# Reading a minibinder's interface with glucose-specific EIIA

The target is the PTS system glucose-specific EIIA component from Bacillota, possibly a single domain of it: MFGLFKKKKEENQDNSLRLVAPVNGKSLPLSEVPDPVFAQKMAGDGLAMDPDDDIIVAPADGELTLVFNTKHAFAMTLDNGIELLVHIGIETVSLNGEGFEQLAEAGTKLKAGTPIIKVDREFVKSKNLPLITPVLITNPDILKSITPVENVNTVAGETTILEYTL

The starting binder is an 80-residue miniprotein: MKRRERRREMRKRLKAGKKLERAMKRMMSFLEPNLRAYRKNNPPGFRKAEAFLYRMLRRMRKVYREVRRELEELEREEER

Predicted complex (target, then binder):
Amino acid sequence: MFGLFKKKKEENQDNSLRLVAPVNGKSLPLSEVPDPVFAQKMAGDGLAMDPDDDIIVAPADGELTLVFNTKHAFAMTLDNGIELLVHIGIETVSLNGEGFEQLAEAGTKLKAGTPIIKVDREFVKSKNLPLITPVLITNPDILKSITPVENVNTVAGETTILEYTL
Amino acid sequence: MKRRERRREMRKRLKAGKKLERAMKRMMSFLEPNLRAYRKNNPPGFRKAEAFLYRMLRRMRKVYREVRRELEELEREEER
Repeated sequence: MFGLFKKKKEENQDNSLRLVAPVNGKSLPLSEVPDPVFAQKMAGDGLAMDPDDDIIVAPADGELTLVFNTKHAFAMTLDNGIELLVHIGIETVSLNGEGFEQLAEAGTKLKAGTPIIKVDREFVKSKNLPLITPVLITNPDILKSITPVENVNTVAGETTILEYTL
Repeated sequence: MKRRERRREMRKRLKAGKKLERAMKRMMSFLEPNLRAYRKNNPPGFRKAEAFLYRMLRRMRKVYREVRRELEELEREEER
């Protein structure tokens, strides 16, 4: 009877404090974002993605807290208290929802890799807007450490792009 | 000679600070209507979305005040 609780504890300790890539592409340092609010970590700490696919997925298990009405960004809240923002492209709020399709409902619990937004990357490029996509922890004060995995090729929902401790 | 380098460095800092100020104004102008919409519509789960938007906006406003203070100091120093 007592060994049963031991085994469950060991399984839960293997749940790494990590984010997976929200998109196929390449991970980049946050400092490469051409917007100083993101690059200087004023909105939070993390990294960026250079997407090579149109489907943006959940970077962790958690609740989809909101999808902005212009559909260029979404927020998640994880069970451990981490708050996330994924902001697709730069100044893409100016597109007023054009080129973006919402695929998941706000208020639902998602698994990592669940599609959330489809971005028409060719449309965004036609408007001369960057597609580089910040992936941020917006409440970084709760972190003991944060380690981005930068400059790697990524598979959406699979490749670890960020590790952290509480 | 060091005075010339100092003035070039101050102009560079002033330019970077103004770029940051504009980006922060854009971010706040983005967050404020979203917060207002969630408060008005009262959808399921709106309290978590409202709380997130409020915390983001509070963070942006705090940083914005610090940026404004630094810009005003740099502008005064440049006028000397």

Binder helix 1 runs past target P36, V37, E91 and F68. Helix 2 crosses the target strands carrying L66, E83 and L85 and reaches the loop at M42. Nothing here is measured: all structures and effects on binding are predictions.

Each step mutates the template, the best binder so far, and is compared with it.

## Around target L66

Step 1. Binder Y38 rests on target L66. What verdict would you give Y38W for binding?

Result: Very unfavourable; predicted binding falls sharply. Tryptophan leaves L66 and only grazes target N69, while binder F52 loses target L85. The larger ring probably cannot sit where tyrosine does.

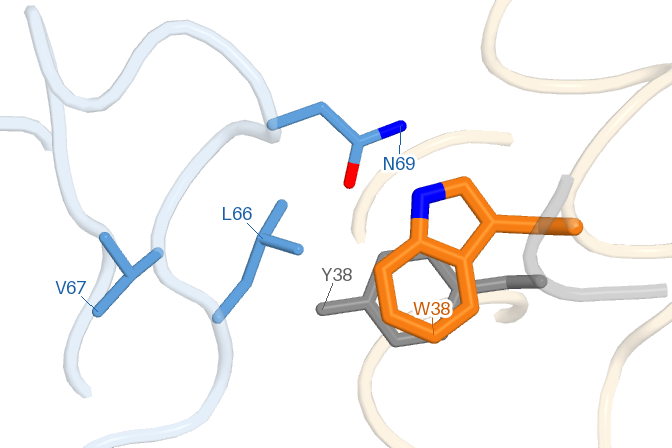
Y38W near target L66, V67 and N69, with the old side chain gray, the new one orange and target residues blue. Only one of the repeated predictions is pictured each time, with dashes for its possible hydrogen bonds; the description keeps to bonds found in a majority of the models.

Step 2. Binder L53 lies against target L66 and F68. Is L53P harmful or helpful?

Result: Very harmful, the prediction suggests. No reliable bound arrangement emerges. Proline lacks a backbone NH and probably disrupts helix 2, besides removing a hydrophobic contact.

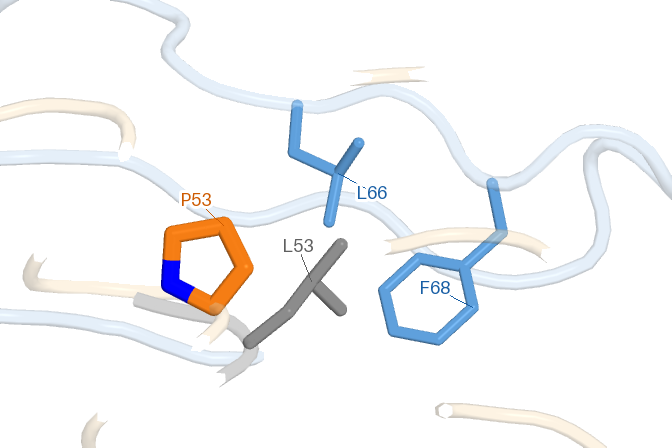
L53P beside target L66 and F68.

## Across the two binder helices

Step 3. Binder R26 forms salt bridges with target D35 and E91. What does R26W do to the interaction?

Result: It loosens the modelled interaction. Tryptophan hydrogen-bonds to E91 and touches target V93 and S94, but both salt bridges go. This acidic spot seems to prefer a positive charge.

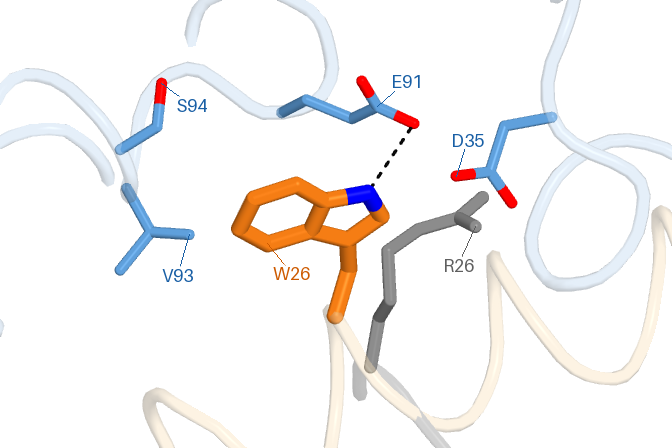
R26W with target D35, E91, V93 and S94.

Step 4. Binder F52 nestles among target L66, A75, E83, L85 and T138. How would F52Y change the interaction?

Result: It would be expected to weaken it. The ring keeps its other neighbours but loses L85. The added hydroxyl may be awkward to bury in this largely nonpolar pocket.

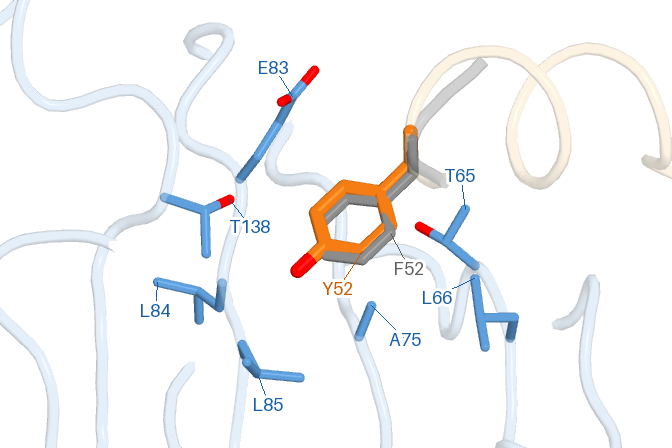
F52Y amid target L66, A75, E83, L85 and T138.

Step 5. Binder M24 touches target V37. What is your verdict on M24L?

Result: Favourable; predicted binding goes up, and M24L joins the template. Leucine keeps V37, while binder A23, M27 and F30 gain target V37, A43 and H87 respectively, although binder R59 loses contacts. The less flexible leucine may seat helix 1 better.

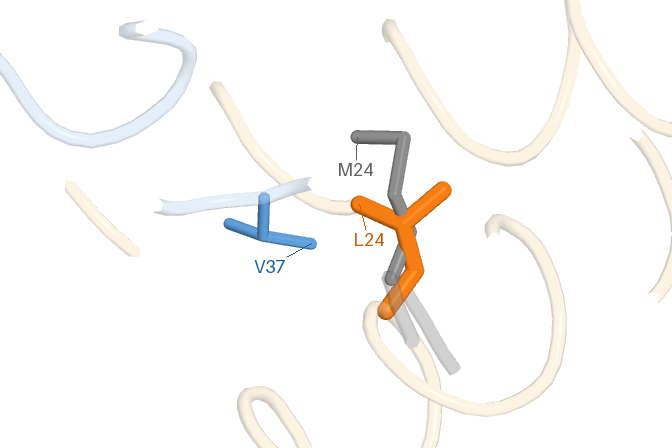
M24L next to target V37.

Step 6. Binder N34 now touches target F68 and N69, hydrogen-bonding to both the backbone and side chain of N69. Does N34H help or harm?

Result: It harms predicted binding. Histidine keeps the backbone bond but loses the other, and several new helix 1 contacts vanish. The compact amide probably fits this loop better than a ring.

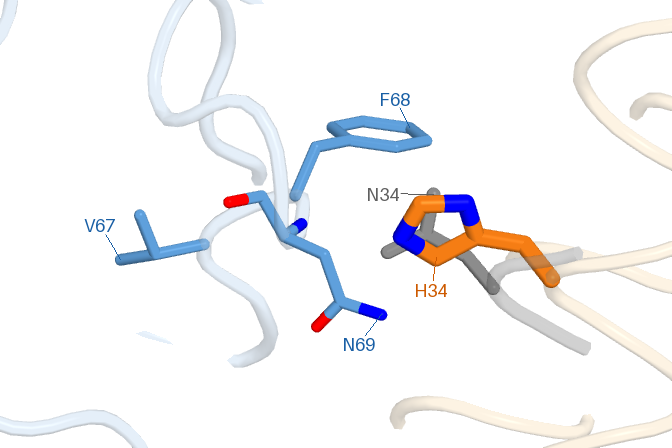
N34H with target V67, F68 and N69.

## The target's strands and neighbouring loops

Step 7. Binder A37 has no lasting target contact, and F52 now touches target L66, A75, L85 and T138. What does A37I+F52W do to the interaction?

Result: It tightens the modelled interaction, and both mutations enter the template. I37 reaches target N69. W52 adds target F68 and E83 and hydrogen-bonds to T138. Fuller packing is a plausible cause, but neither mutation can be credited alone.

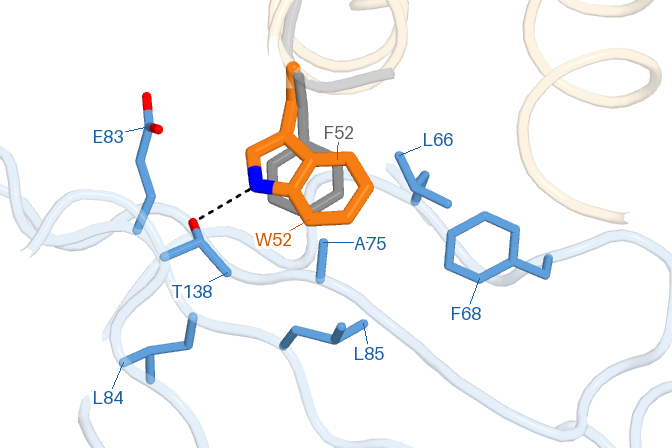
F52W among target L66, F68, A75, E83, L85 and T138.

Step 8. Binder M56 sits against target A43 and T138. How would M56F affect binding?

Result: It would weaken it, by prediction. Phenylalanine adds target L85, but binder W52 loses its hydrogen bond to T138. The rigid ring may crowd its neighbour.

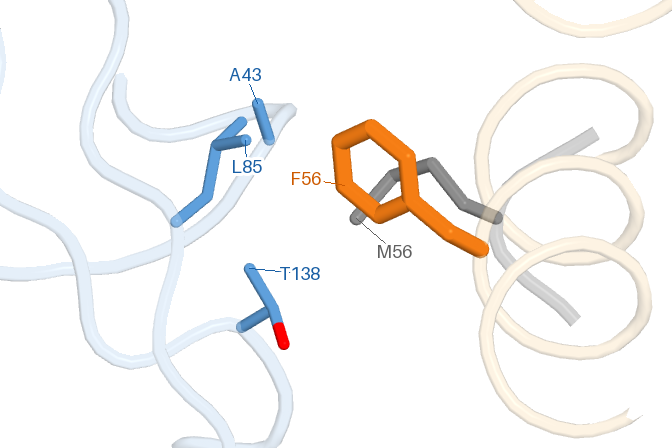
M56F with target A43, L85 and T138.

Step 9. Binder W52 fills the pocket by target L66 and L85, and binder M60 touches target M42. How would you judge W52R+M60L?

Result: Very unfavourable; predicted binding drops steeply, with no dependable pose. Putting a charge in the largely nonpolar pocket is the likelier cause, though M60L is not tested separately.

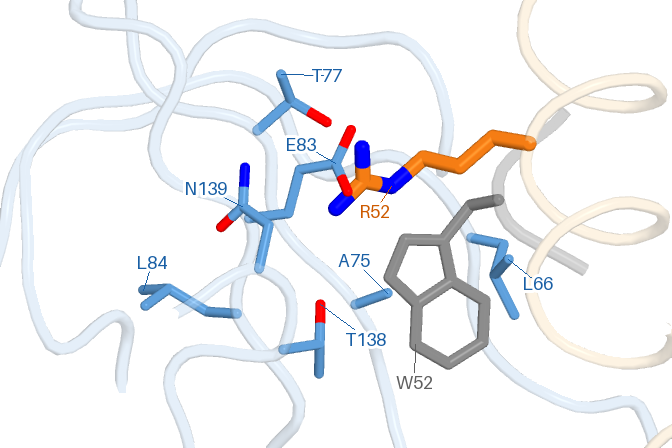
W52R laid onto the earlier design's pose, near target L66, A75, E83 and T138.

Step 10. Binder M56 touches target A43 and T138, and binder R59 hydrogen-bonds to the backbones of both. Is M56F+R59F harmful or helpful?

Result: Harmful, as modelled. F56 again reaches target L85, while F59 cannot make those bonds and merely brushes target M42. Since M56F is unfavourable alone, the share due to R59F is unclear.

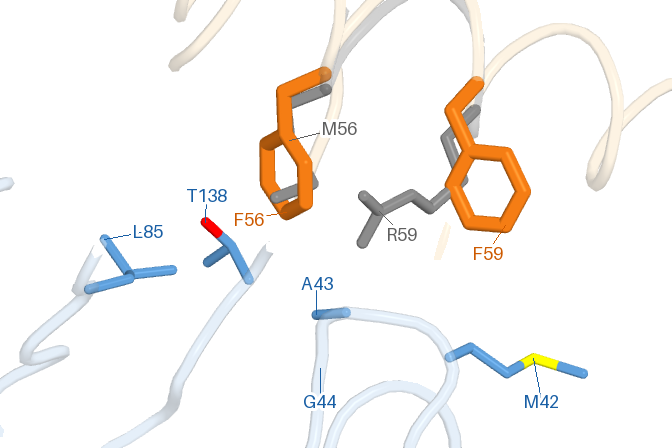
M56F+R59F near target M42, A43, G44, L85 and T138.

Step 11. Binder Y38 still rests on target L66. What does Y38Q do to the interaction?

Result: It loosens it in the prediction. Glutamine hardly reaches L66. Taken with Y38W, this suggests that tyrosine's particular size and flat face suit the spot.

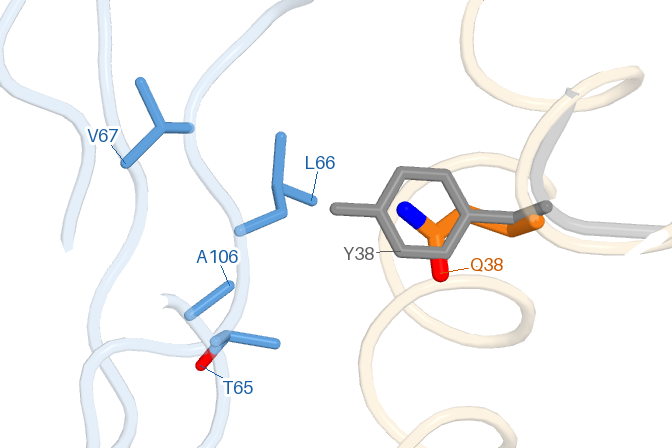
Y38Q with target T65, L66, V67 and A106.

## From target P36 to V93

Step 12. Binder L20 covers target P36, V37 and M42. How would L20M change the interaction?

Result: It likely wouldn't change predicted binding, and the template keeps leucine. Methionine retains these contacts and adds target Q40. Either nonpolar chain seems adequate.

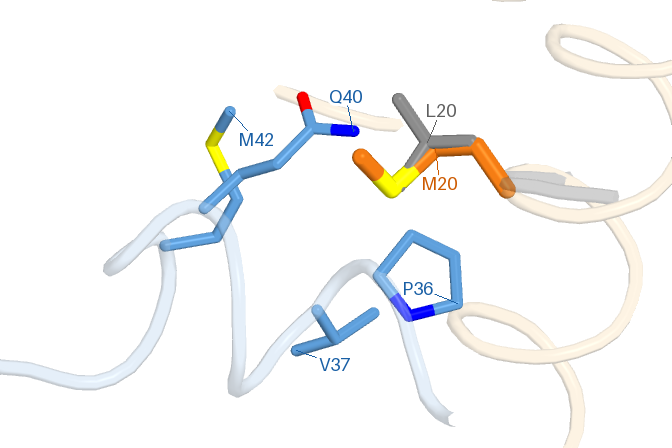
L20M with target P36, V37, Q40 and M42.

Step 13. Binder A23 lies against target P36 and V37. What verdict would you give A23W?

Result: Very unfavourable; computed binding goes far down. Tryptophan keeps P36 and reaches target D35, I90 and E91, but leaves V37, and binder R26 loses its D35 salt bridge. The bulk probably intrudes on the arginine's space.

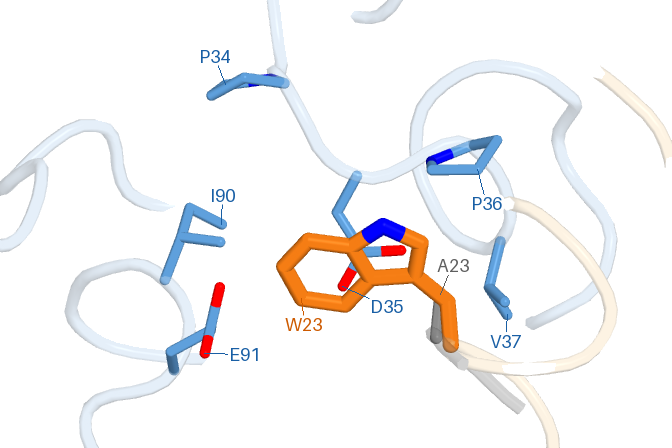
A23W among target D35, P36, V37, I90 and E91.

Step 14. Binder F30 contacts target F68, H72, H87 and V93, and binder L31 also touches F68. Is F30W+L31W helpful or harmful?

Result: Strongly harmful to predicted binding. Both positions keep their partners and W30 adds target A73, but binder A23 loses target V37 and R26 loses V93. Together the larger rings may displace helix 1.

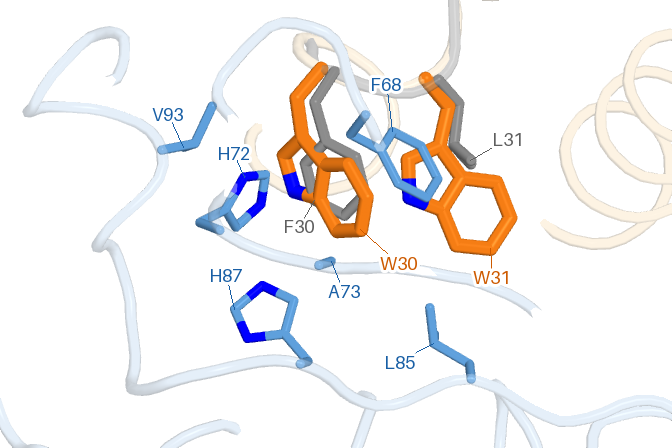
F30W+L31W with target F68, H72, A73, H87 and V93.

Step 15. Binder R26 pairs with target D35 and E91 and touches V93, while binder V63 touches target M42. What does R26K+V63N do to the interaction?

Result: It loosens the computed interaction. K26 bridges only to E91, and binder N34 loses its hydrogen bonds to target N69. N63 keeps M42 and bonds to its backbone. Lysine may be unable to span both acids, though V63N could also contribute.

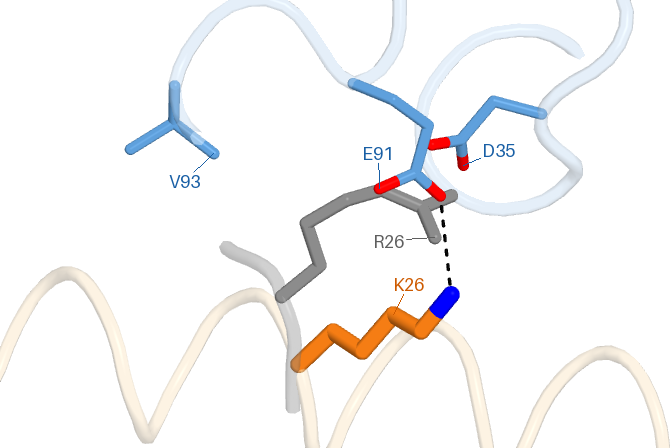
R26K with target D35, E91 and V93.

## Target F68 and the binder's periphery

Step 16. Binder L31 leans on target F68, while binder Y54 makes no consistent target contact. How would L31N+Y54R change the interaction?

Result: It would be expected to weaken it greatly. Neither new residue holds the target, and the binder shifts: L20 leaves target P36 and M42, while binder E9 and R13 meet target Q40. Losing leucine's nonpolar contact may be responsible, but Y54R could also disturb the binder's fold.

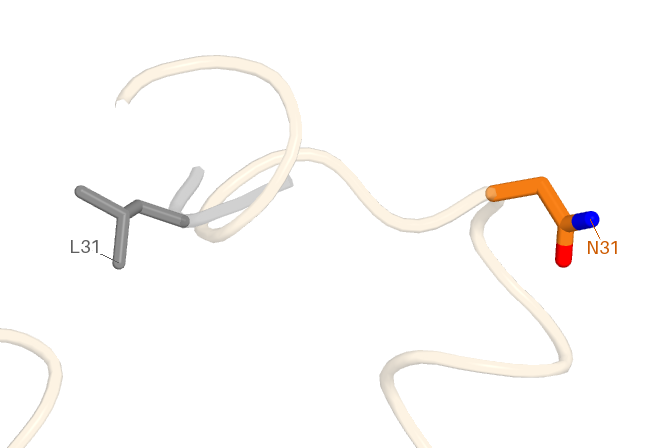
L31N with the old binder laid onto the new pose, and no target residue close enough to draw.

Step 17. Binder E70 has no persistent contact with the target. What is your verdict on E70A?

Result: Neutral; predicted binding is flat, and the template stays. Alanine makes no steady contact either, probably because the position lies outside the interface.

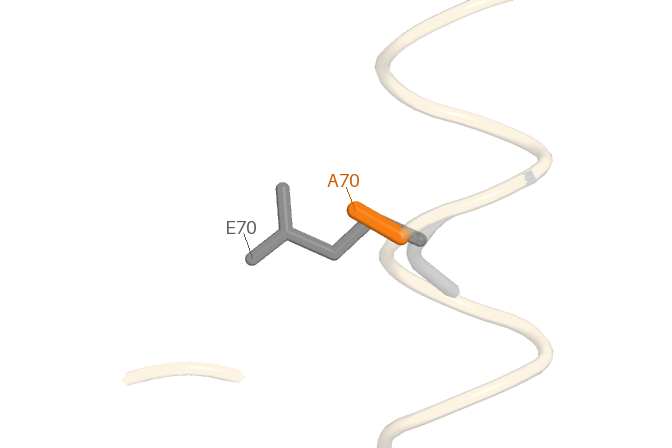
E70A, with no target residue near enough to draw.

Step 18. Binder N34 touches target F68 and hydrogen-bonds to the backbone and side chain of target N69. Is N34Y harmful or helpful?

Result: Very harmful, by prediction. Tyrosine keeps these bonds and packs against N69, so local contacts don't explain the loss. Farther away, binder R26 loses its salt bridge to target D35 and its packing on E91 and V93. As with histidine, a ring here may nudge helix 1 out of place.

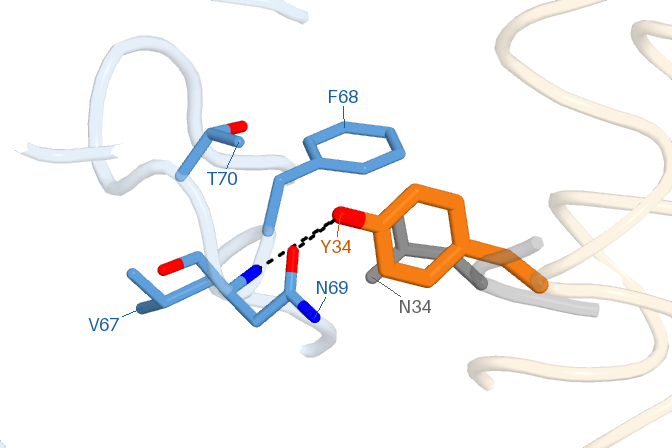
N34Y with target V67, F68, N69 and T70.

## What this target wants

The best design carries M24L+A37I+F52W. Its predicted binding is far better than the starting binder's, and its interface is modelled with confidence: MKRRERRREMRKRLKAGKKLERALKRMMSFLEPNLRIYRKNNPPGFRKAEAWLYRMLRRMRKVYREVRRELEELEREEER

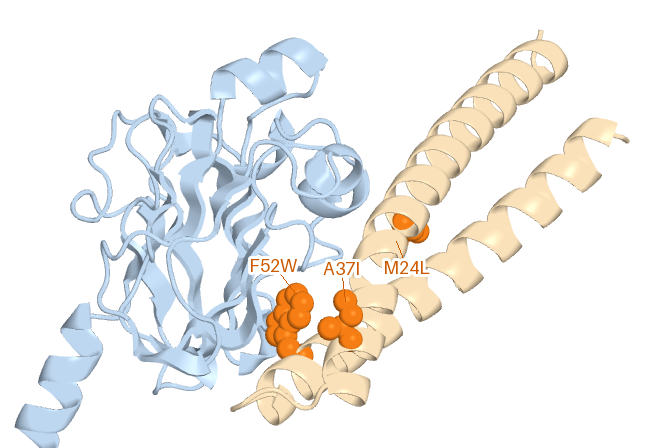
The final complex, with the target pale blue, the binder pale orange and side chains that differ from the start as orange spheres.

The predictions favor a nonpolar centre over target L66, F68 and L85. On the binder, that means an aromatic at 52 (tryptophan in the best design, alongside I37), tyrosine at 38, F30, and leucines at 31 and 53. Over target P36 and V37, they favor leucine or methionine at 20, a small residue at 23 and leucine at 24. Flexible methionine suits binder position 56.

Around that centre, they favor binder R26 spanning target D35 and E91, and the compact N34 bonding to target N69. Binder K48 and R55 pair with target E63 and E83, though neither is varied here.

The predictions argue against proline at binder position 53, a hydroxyl or probably a charge at 52, and bulky rings at 23, 26, 34 and 56 or tryptophans at 30 and 31 together. A bigger side chain often gains contacts of its own while costing its neighbours theirs, so judge each mutation across the whole interface.